User: The target is a MarR-family DNA-binding transcriptional regulator from Aurantimonadaceae, and the starting design is an 80-residue minibinder.

Target: MSSSAQQPNISAAASPQSRAFVPSLVNIMKSGRALITLRLAEIGLHSGQDHLLVALDPNGAPQLVSQLAEATGVRASTTSKMLDRLELKGLVTRRSDGPDRRHTMVSLTPEGIALRAEVETLWENVEAYIMRGCADGEEEDVRHAASRLDALMTERLRRLR

Starting binder: GPTPEEKAELDAEEKEISAAMYKGLDRLRKRMASLMKKIRKSGGKDREKYEKQALKTYQAYTPLHDALMAVYDWFSDAAQ

The two are predicted to dock like this:
Amino acid sequence: MSSSAQQPNISAAASPQSRAFVPSLVNIMKSGRALITLRLAEIGLHSGQDHLLVALDPNGAPQLVSQLAEATGVRASTTSKMLDRLELKGLVTRRSDGPDRRHTMVSLTPEGIALRAEVETLWENVEAYIMRGCADGEEEDVRHAASRLDALMTERLRRLR
Amino acid sequence: GPTPEEKAELDAEEKEISAAMYKGLDRLRKRMASLMKKIRKSGGKDREKYEKQALKTYQAYTPLHDALMAVYDWFSDAAQ
């Protein structure tokens, strides 16, 4: 799907205050992805690598690839491919006892631990940036609404799987 | 299902294709990073220009990243 197919003039077509729920949800997804991806670029990370790093233990304790896949909602096979990229960067290390990749243990290197902390700071900064636009007392309402949307949508997707 | 030799061939092919795609992604990532630095240093019309360029670069980046994820899925399915 190309970016032109997700066509961009939604904001030109309707004011944000009057936008219907579903088009607003689509814009939130697009805007959130853009805000995070642009900031990740500055610290040398690609989209999705932040989520994978944060899912790893902050003290470098080993974890199963299958556990990471479940925690991030990404297929185990795709998680393994993404880990290849992080390993090439020296951010993770893997240990496997034979050809069965289901039992591969993954841990953060010292460089990975430091970058994980940078990602957590990055996420906090994106949140703060977004919340600057809130009126007095509005911030808690926005967080609550986001939490409810997450729960509602996650449950709907679970039914499809 | 594929033999061990066929799985090795699929893995090698996946790595070759994904490495080429990742190189393009990383070029776009570096462009986005450079533009974000310029945005932080600028104001007014210059800042607006860099913001527009950063979003345009992001818009080129996302379909390539999505394609890479799809390549991973395809080769994973082929290896089963």

Where does the binder sit?

Expert: Two binder helices lie across a site comprising the target's helical stretch from K30 to E42, the loop from G44 to S47, neighbouring Q49, and a largely basic patch from R75 to R85. All structures and binding changes here come from computation, not laboratory measurement. Each trial edits the best design so far and is compared with it.

User: Explain briefly how D26→Q/D66→W changes binding.

Expert: It is predicted to erode binding sharply. On the binder's first helix, D26 hydrogen-bonds to target H46; on the second, D66 forms a salt bridge with target R33. Both replacements only graze those partners, and binder T62, H65 and D73 lose contacts too. Tryptophan cannot pair with arginine's charge as aspartate does, though either edit could be responsible.

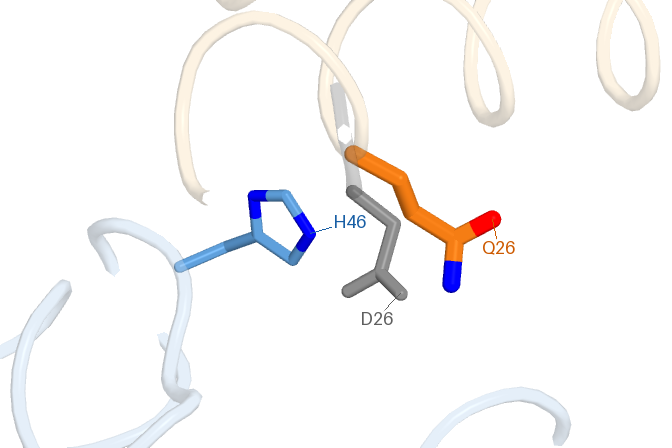
D26→Q beside target H46, with the old side chain gray, the new one orange and target residues blue. Here and below, any dashes link polar atoms that lie close in one sampled model; the text follows the consensus of the predictions, so the two can differ.

User: Does Y22→S/Y72→Q make this a weaker binder?

Expert: Yes, far weaker in the prediction. Binder Y22, on the first helix, rests against target H46 and R85, while Y72, on the second, covers target T78 and K81. The variant has no reliable placement, plausibly because smaller polar side chains cannot replace the rings' broad surfaces.

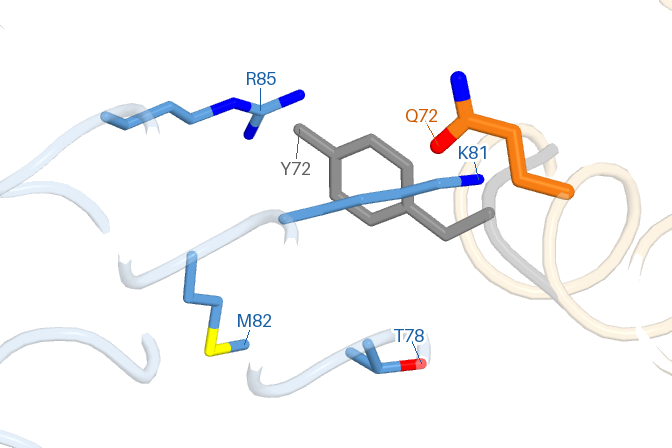
Y72→Q with target T78, K81, M82 and R85.

User: Would Y22→L/Y61→V be worth keeping for binding?

Expert: No, predicted binding declines steeply. Besides losing its Y22 ring, the binder loses second-helix Y61, which lies against target T37 and hydrogen-bonds to H46 and the S47 backbone. Valine has neither that reach nor a hydroxyl. The docking becomes uncertain, suggesting that greasy side chains alone cannot stand in for this pair.

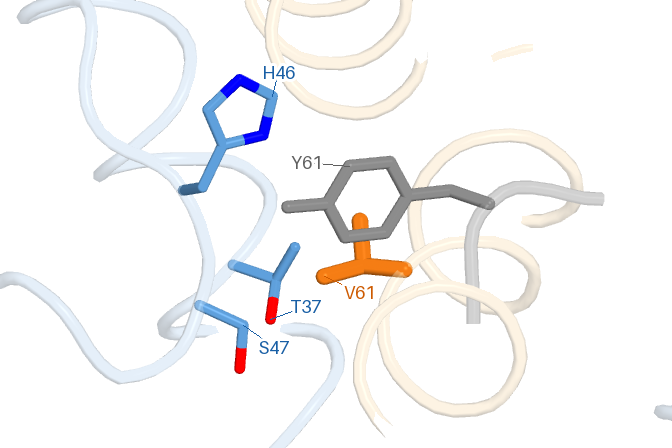
Y61→V laid onto the earlier design's pose, with target T37, H46 and S47.

User: Say whether E14→Y/M32→F hurts or helps binding.

Expert: It hurts badly, by the prediction. On the binder's first helix, E14 forms a salt bridge with target K81, and M32 nestles against target L38 and A41. Tyrosine removes the charge, and phenylalanine is stiffer than methionine. Either might matter, but no dependable pose emerges to show which.

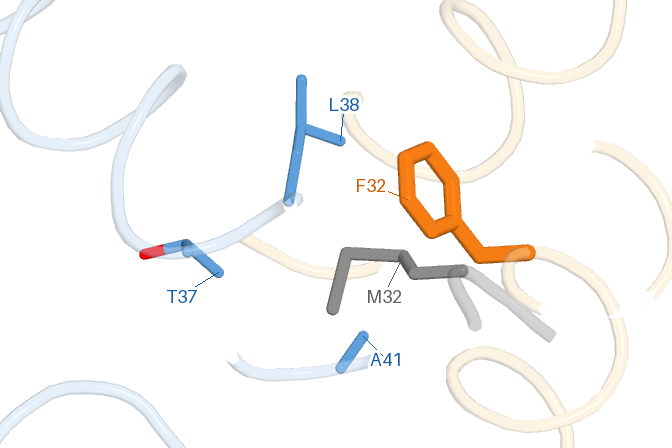
M32→F with target T37, L38 and A41.

User: Does D11→S/Y58→D leave binding intact?

Expert: No, it is expected to impair binding severely. Binder D11, early in the first helix, pairs with target K81, and second-helix Y58 spreads over target R33, A34 and T37. The variant cannot be placed with confidence. Serine gives up the charge pairing, and aspartate probably suits the ring's largely nonpolar seat poorly.

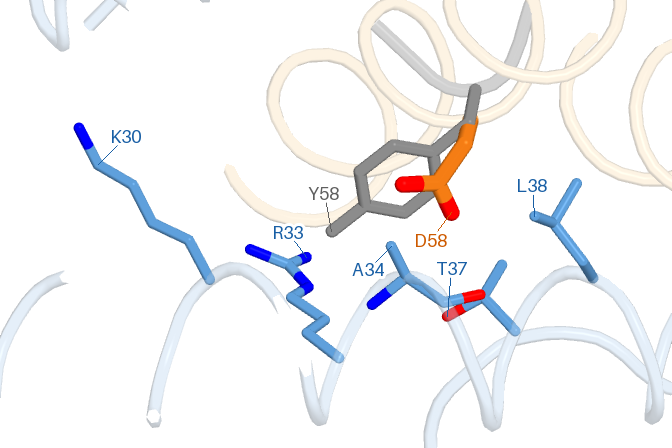
Y58→D laid onto the earlier design's pose, with target K30, R33, A34, T37 and L38.

User: How does A33→S/A54→V/M69→I change binding?

Expert: It leaves predicted binding about as is. Binder S33 sits against target A41 as alanine does, and V54 still only skims target L38. Binder I69 settles onto target T78, which methionine merely brushes, and binder Y58 gains contact with target L38. These mild swaps seem to fit without adding much, and are not carried forward.

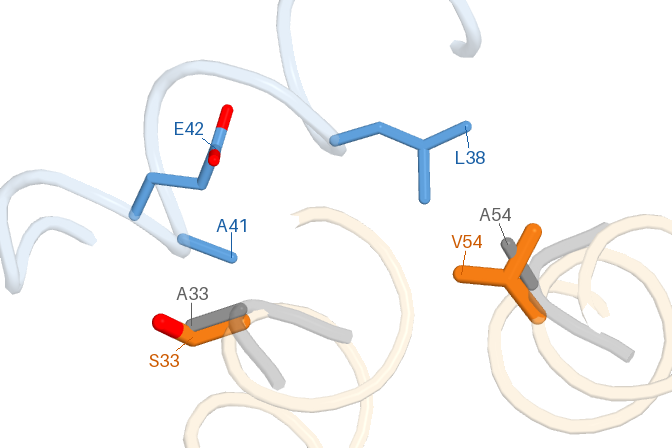
A33→S and A54→V with target L38, A41 and E42.

User: Does L25→Y/R29→M/Q80→Y weaken the binder?

Expert: No, computed binding is roughly unchanged. Binder Y25 lies against target H46, which leucine hardly reaches. Binder M29 keeps arginine's contact with target A41, G44 and H46, but loses L45 and the hydrogen bond to A41's backbone. The binder's terminal Y80 finds no lasting partner, and its H65 and D73 lose polar contacts. Gains may offset losses; the starting design stays.

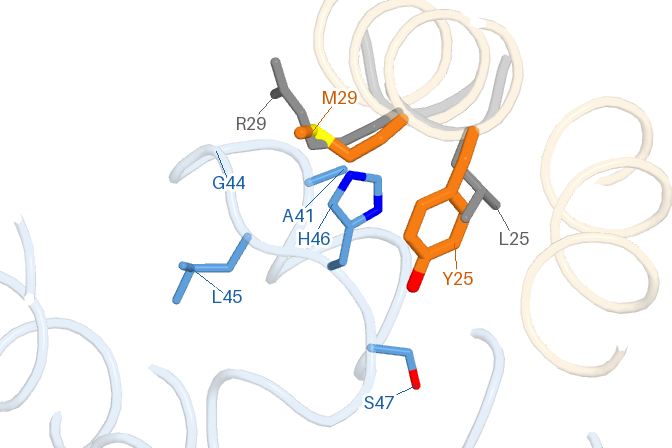
R29→M and L25→Y with target A41, G44, L45, H46 and S47.

User: If D73→V/S76→D were adopted, would it be worth keeping?

Expert: Yes, predicted binding improves. Late in the binder's second helix, D73 forms a salt bridge with target R75 and a hydrogen bond with T78. Valine gives these up and leans against R75 instead. Binder D76 takes over the salt bridge, keeps serine's hydrogen bond to target S77 and fits closer against it. The arginine thus gets both nonpolar contact and a countercharge, which may explain the gain. Both edits enter the best design so far.

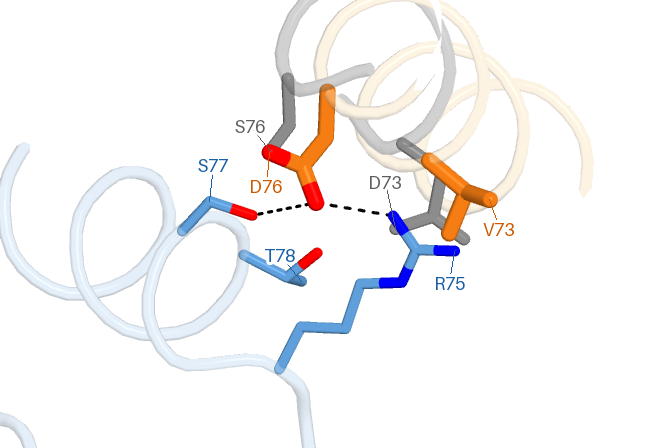
S76→D and D73→V with target R75, S77 and T78.

User: Does L25→Q/K37→D help or hurt?

Expert: It hurts predicted binding greatly. Binder Q25 makes fuller contact with target H46 than leucine does, as do binder D26 and Y61, but binder E14 and Y72 lose packing against target K81 and T78, respectively. Binder position 37 remains at the fringe of target E42, where swapping lysine for an acid could bring repulsion. The contacts don't readily explain so large a drop.

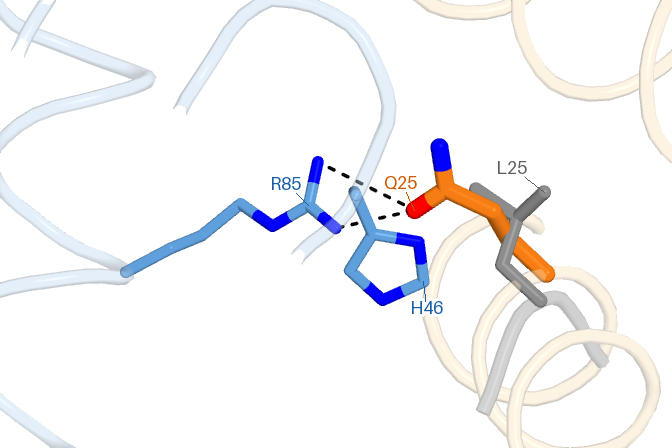
L25→Q with target H46 and R85.

User: Is binding left intact by L25→P/Y72→F?

Expert: No, modelled binding is heavily impaired. Binder F72 still covers target T78 and K81, and P25, like leucine, scarcely meets target H46. Binder H65 gains contact with H46, but H65 and D76 lose their hydrogen bonds to target S47 and S77. Proline may distort the first helix, though the missing tyrosine hydroxyl is not ruled out.

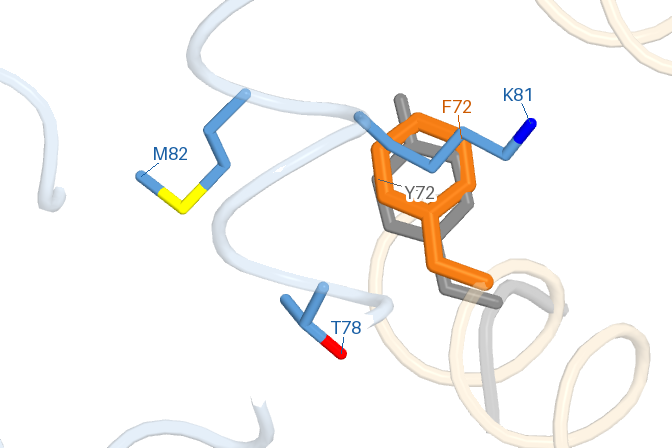
Y72→F with target T78, K81 and M82.

User: What does D26→N/R29→N do to binding?

Expert: It leaves binding much the same in the prediction. Binder N26 preserves the hydrogen bond to target H46, so a charge seems unnecessary there. Binder N29 still touches target A41 and H46, loses G44, and hydrogen-bonds to the backbone of L45 instead of A41. Arginine appears replaceable, but neither edit is kept.

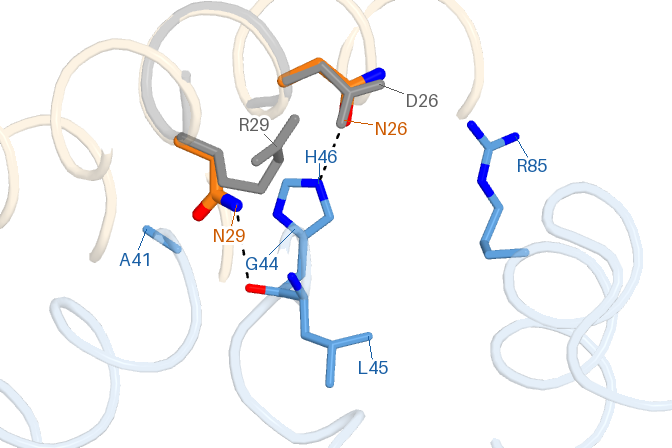
R29→N and D26→N with target A41, G44, L45, H46 and R85.

User: Does A54→N/H65→F/D76→N make the binder weaker?

Expert: Yes, much weaker, as modelled. Binder F65 touches target S47 but cannot make histidine's hydrogen bond to its backbone. Binder N76 holds onto target S77 yet loses the salt bridge to R75, while N54 stays marginal to target L38. The binder shifts, and its M36 leaves L38. The lost polar pairings are plausible causes.

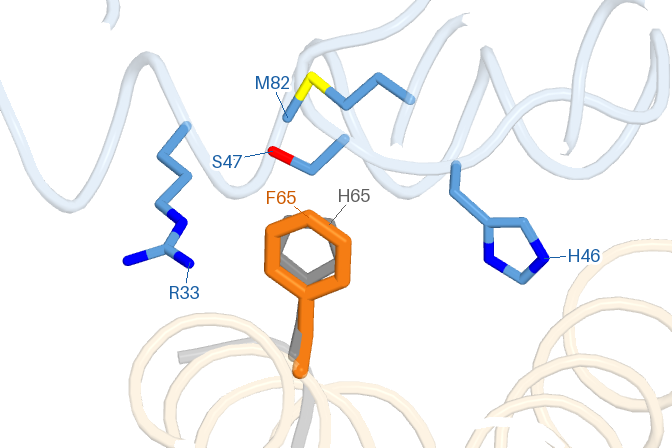
H65→F with target R33, H46, S47 and M82.

User: Is R29→F/M32→F/A33→Y worth adopting for binding?

Expert: No, expected binding falls a long way. Binder F29 loses target G44 and the backbone hydrogen bond to A41, F32 loses methionine's contact with target T37, and Y33 meets target E42 rather than A41. Binder M36 comes away from target L38 and E42, and binder Y58 from target R33. The clustered rings probably crowd a closely fitting stretch of the first helix.

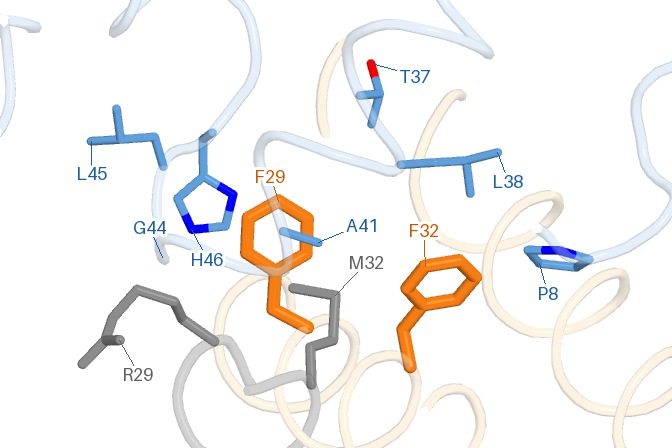
R29→F and M32→F with target P8, T37, L38, A41, G44, L45 and H46.

User: Say whether L25→N/Y61→T helps or hurts.

Expert: It hurts considerably in the prediction, leaving no trustworthy pose. Binder L25 only brushes target H46, whereas binder Y61 spans target T37, H46 and S47. Threonine has a hydroxyl but is probably too short to reach that loop. This echoes the valine trial, though neither isolates position 61.

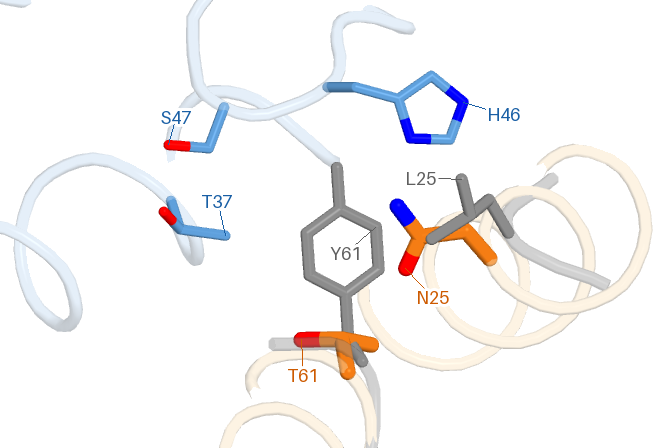
Y61→T and L25→N with target T37, H46 and S47.

User: Does A19→D/Y58→F/T62→A leave binding intact?

Expert: Yes, and it is predicted to improve it. Binder A19, on the first helix, has no lasting partner, but aspartate there forms a salt bridge with target R85. The binder's S18 backbone and Y22 gain hydrogen bonds to target R85 and Q49, respectively. Binder F58 still covers target R33, A34 and T37, shedding a hydrogen bond tyrosine makes to A34's backbone, while position 62 stays peripheral to R33. The polar network around R85 is a likely contributor, though untested alone. All three edits join the best design so far.

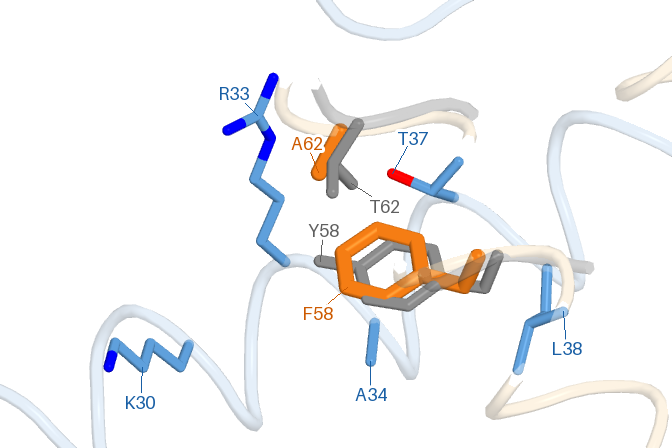
Y58→F and T62→A with target K30, R33, A34, T37 and L38.

User: Explain how E14→T/S18→G/A33→K affects binding.

Expert: It erodes predicted binding drastically. Binder T14 loses glutamate's salt bridge and packing with target K81. Binder G18 loses the backbone hydrogen bond to target R85, perhaps because glycine loosens the helix, and binder Y22 releases target Q49. Binder K33 reaches target E42 as well as A41, apparently without compensating.

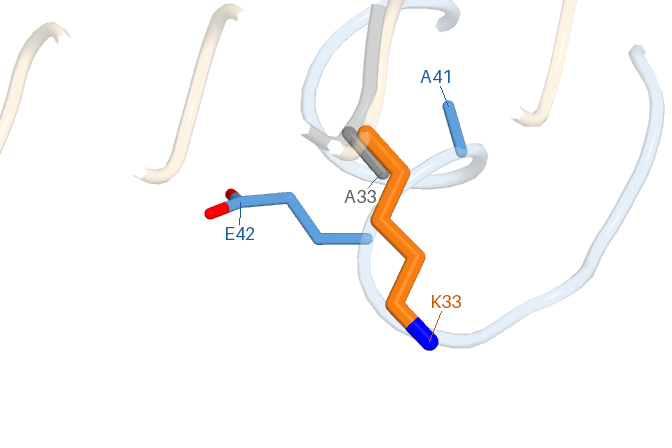
A33→K with target A41 and E42.

User: Does M36→N/M69→R weaken binding?

Expert: Yes, substantially, according to the prediction. Binder N36 still touches target E42 but trades methionine's packing against L38 for a backbone hydrogen bond. Binder R69 loses even the light contact with target T78 and M82, and binder D26, M32 and V73 lose contacts too. Both nonpolar cover for L38 and avoiding positive charge near the basic patch may matter.

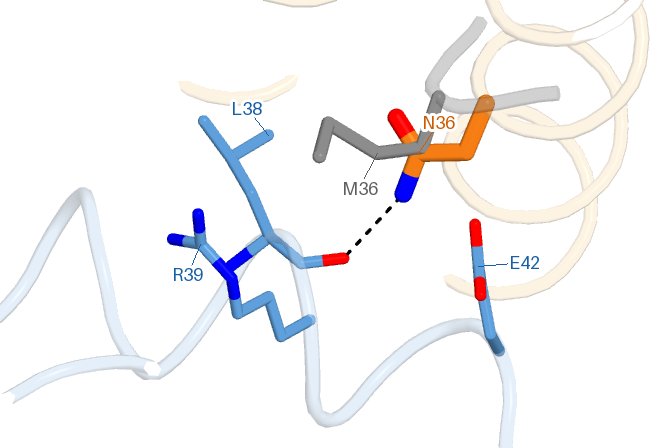
M36→N with target L38, R39 and E42.

User: Would R40→L/L55→M be worth keeping?

Expert: Not especially; predicted binding barely changes. Binder L40 gives up arginine's salt bridge to target E42, while second-helix M55 settles against target A34, which leucine only grazes. Either that salt bridge contributes little or the new packing offsets it. Neither edit is retained.

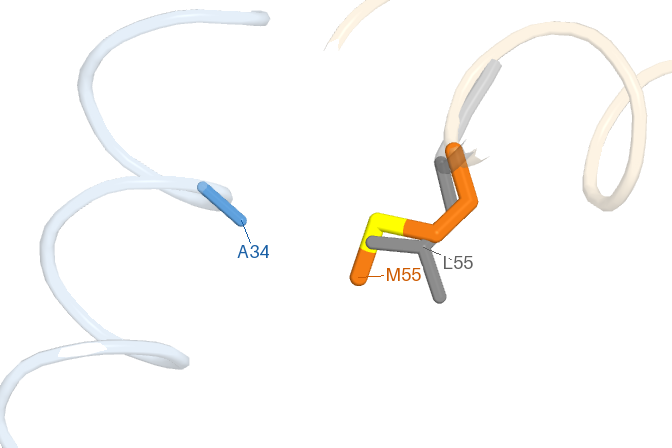
L55→M with target A34.

User: Which design is best overall?

Expert: The one carrying A19→D/Y58→F/T62→A/D73→V/S76→D. It has a confidently modelled interface and is predicted to bind far better than the start.

Final binder: GPTPEEKAELDAEEKEISDAMYKGLDRLRKRMASLMKKIRKSGGKDREKYEKQALKTFQAYAPLHDALMAVYVWFDDAAQ

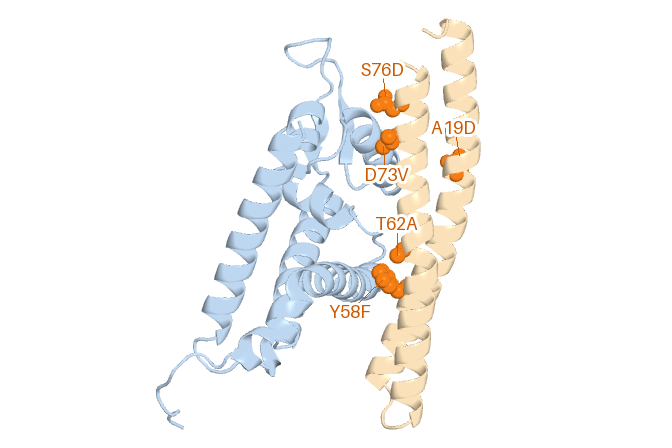
The final complex, with the target pale blue, the binder pale orange and side chains that differ from the start as orange spheres.

User: What does this target want from a binder?

Expert: The predictions favor acids facing its basic residues: binder E14 for target K81, D19 for R85, D66 for R33, and D76 and D77 for R75, with nonpolar V73 alongside. They favor rings at binder positions 22, 58, 61 and 72, with phenylalanine sufficient at 58 and tyrosine the safest choice elsewhere.

The target's H46–S47 loop suits hydrogen-bonding partners: binder Y61, H65, and aspartate or asparagine at 26. Around target L38 and A41, the predictions favor flexible methionines at binder positions 32 and 36 and a small residue at 33. Binder positions 29 and 40 appear more forgiving.

They disfavor shrinking the rings, stripping the acids that face target K81 and R33, crowding binder positions 29 to 33 with aromatics, and putting proline or glycine in the first helix. Since every trial combines edits, each single-position preference remains an inference.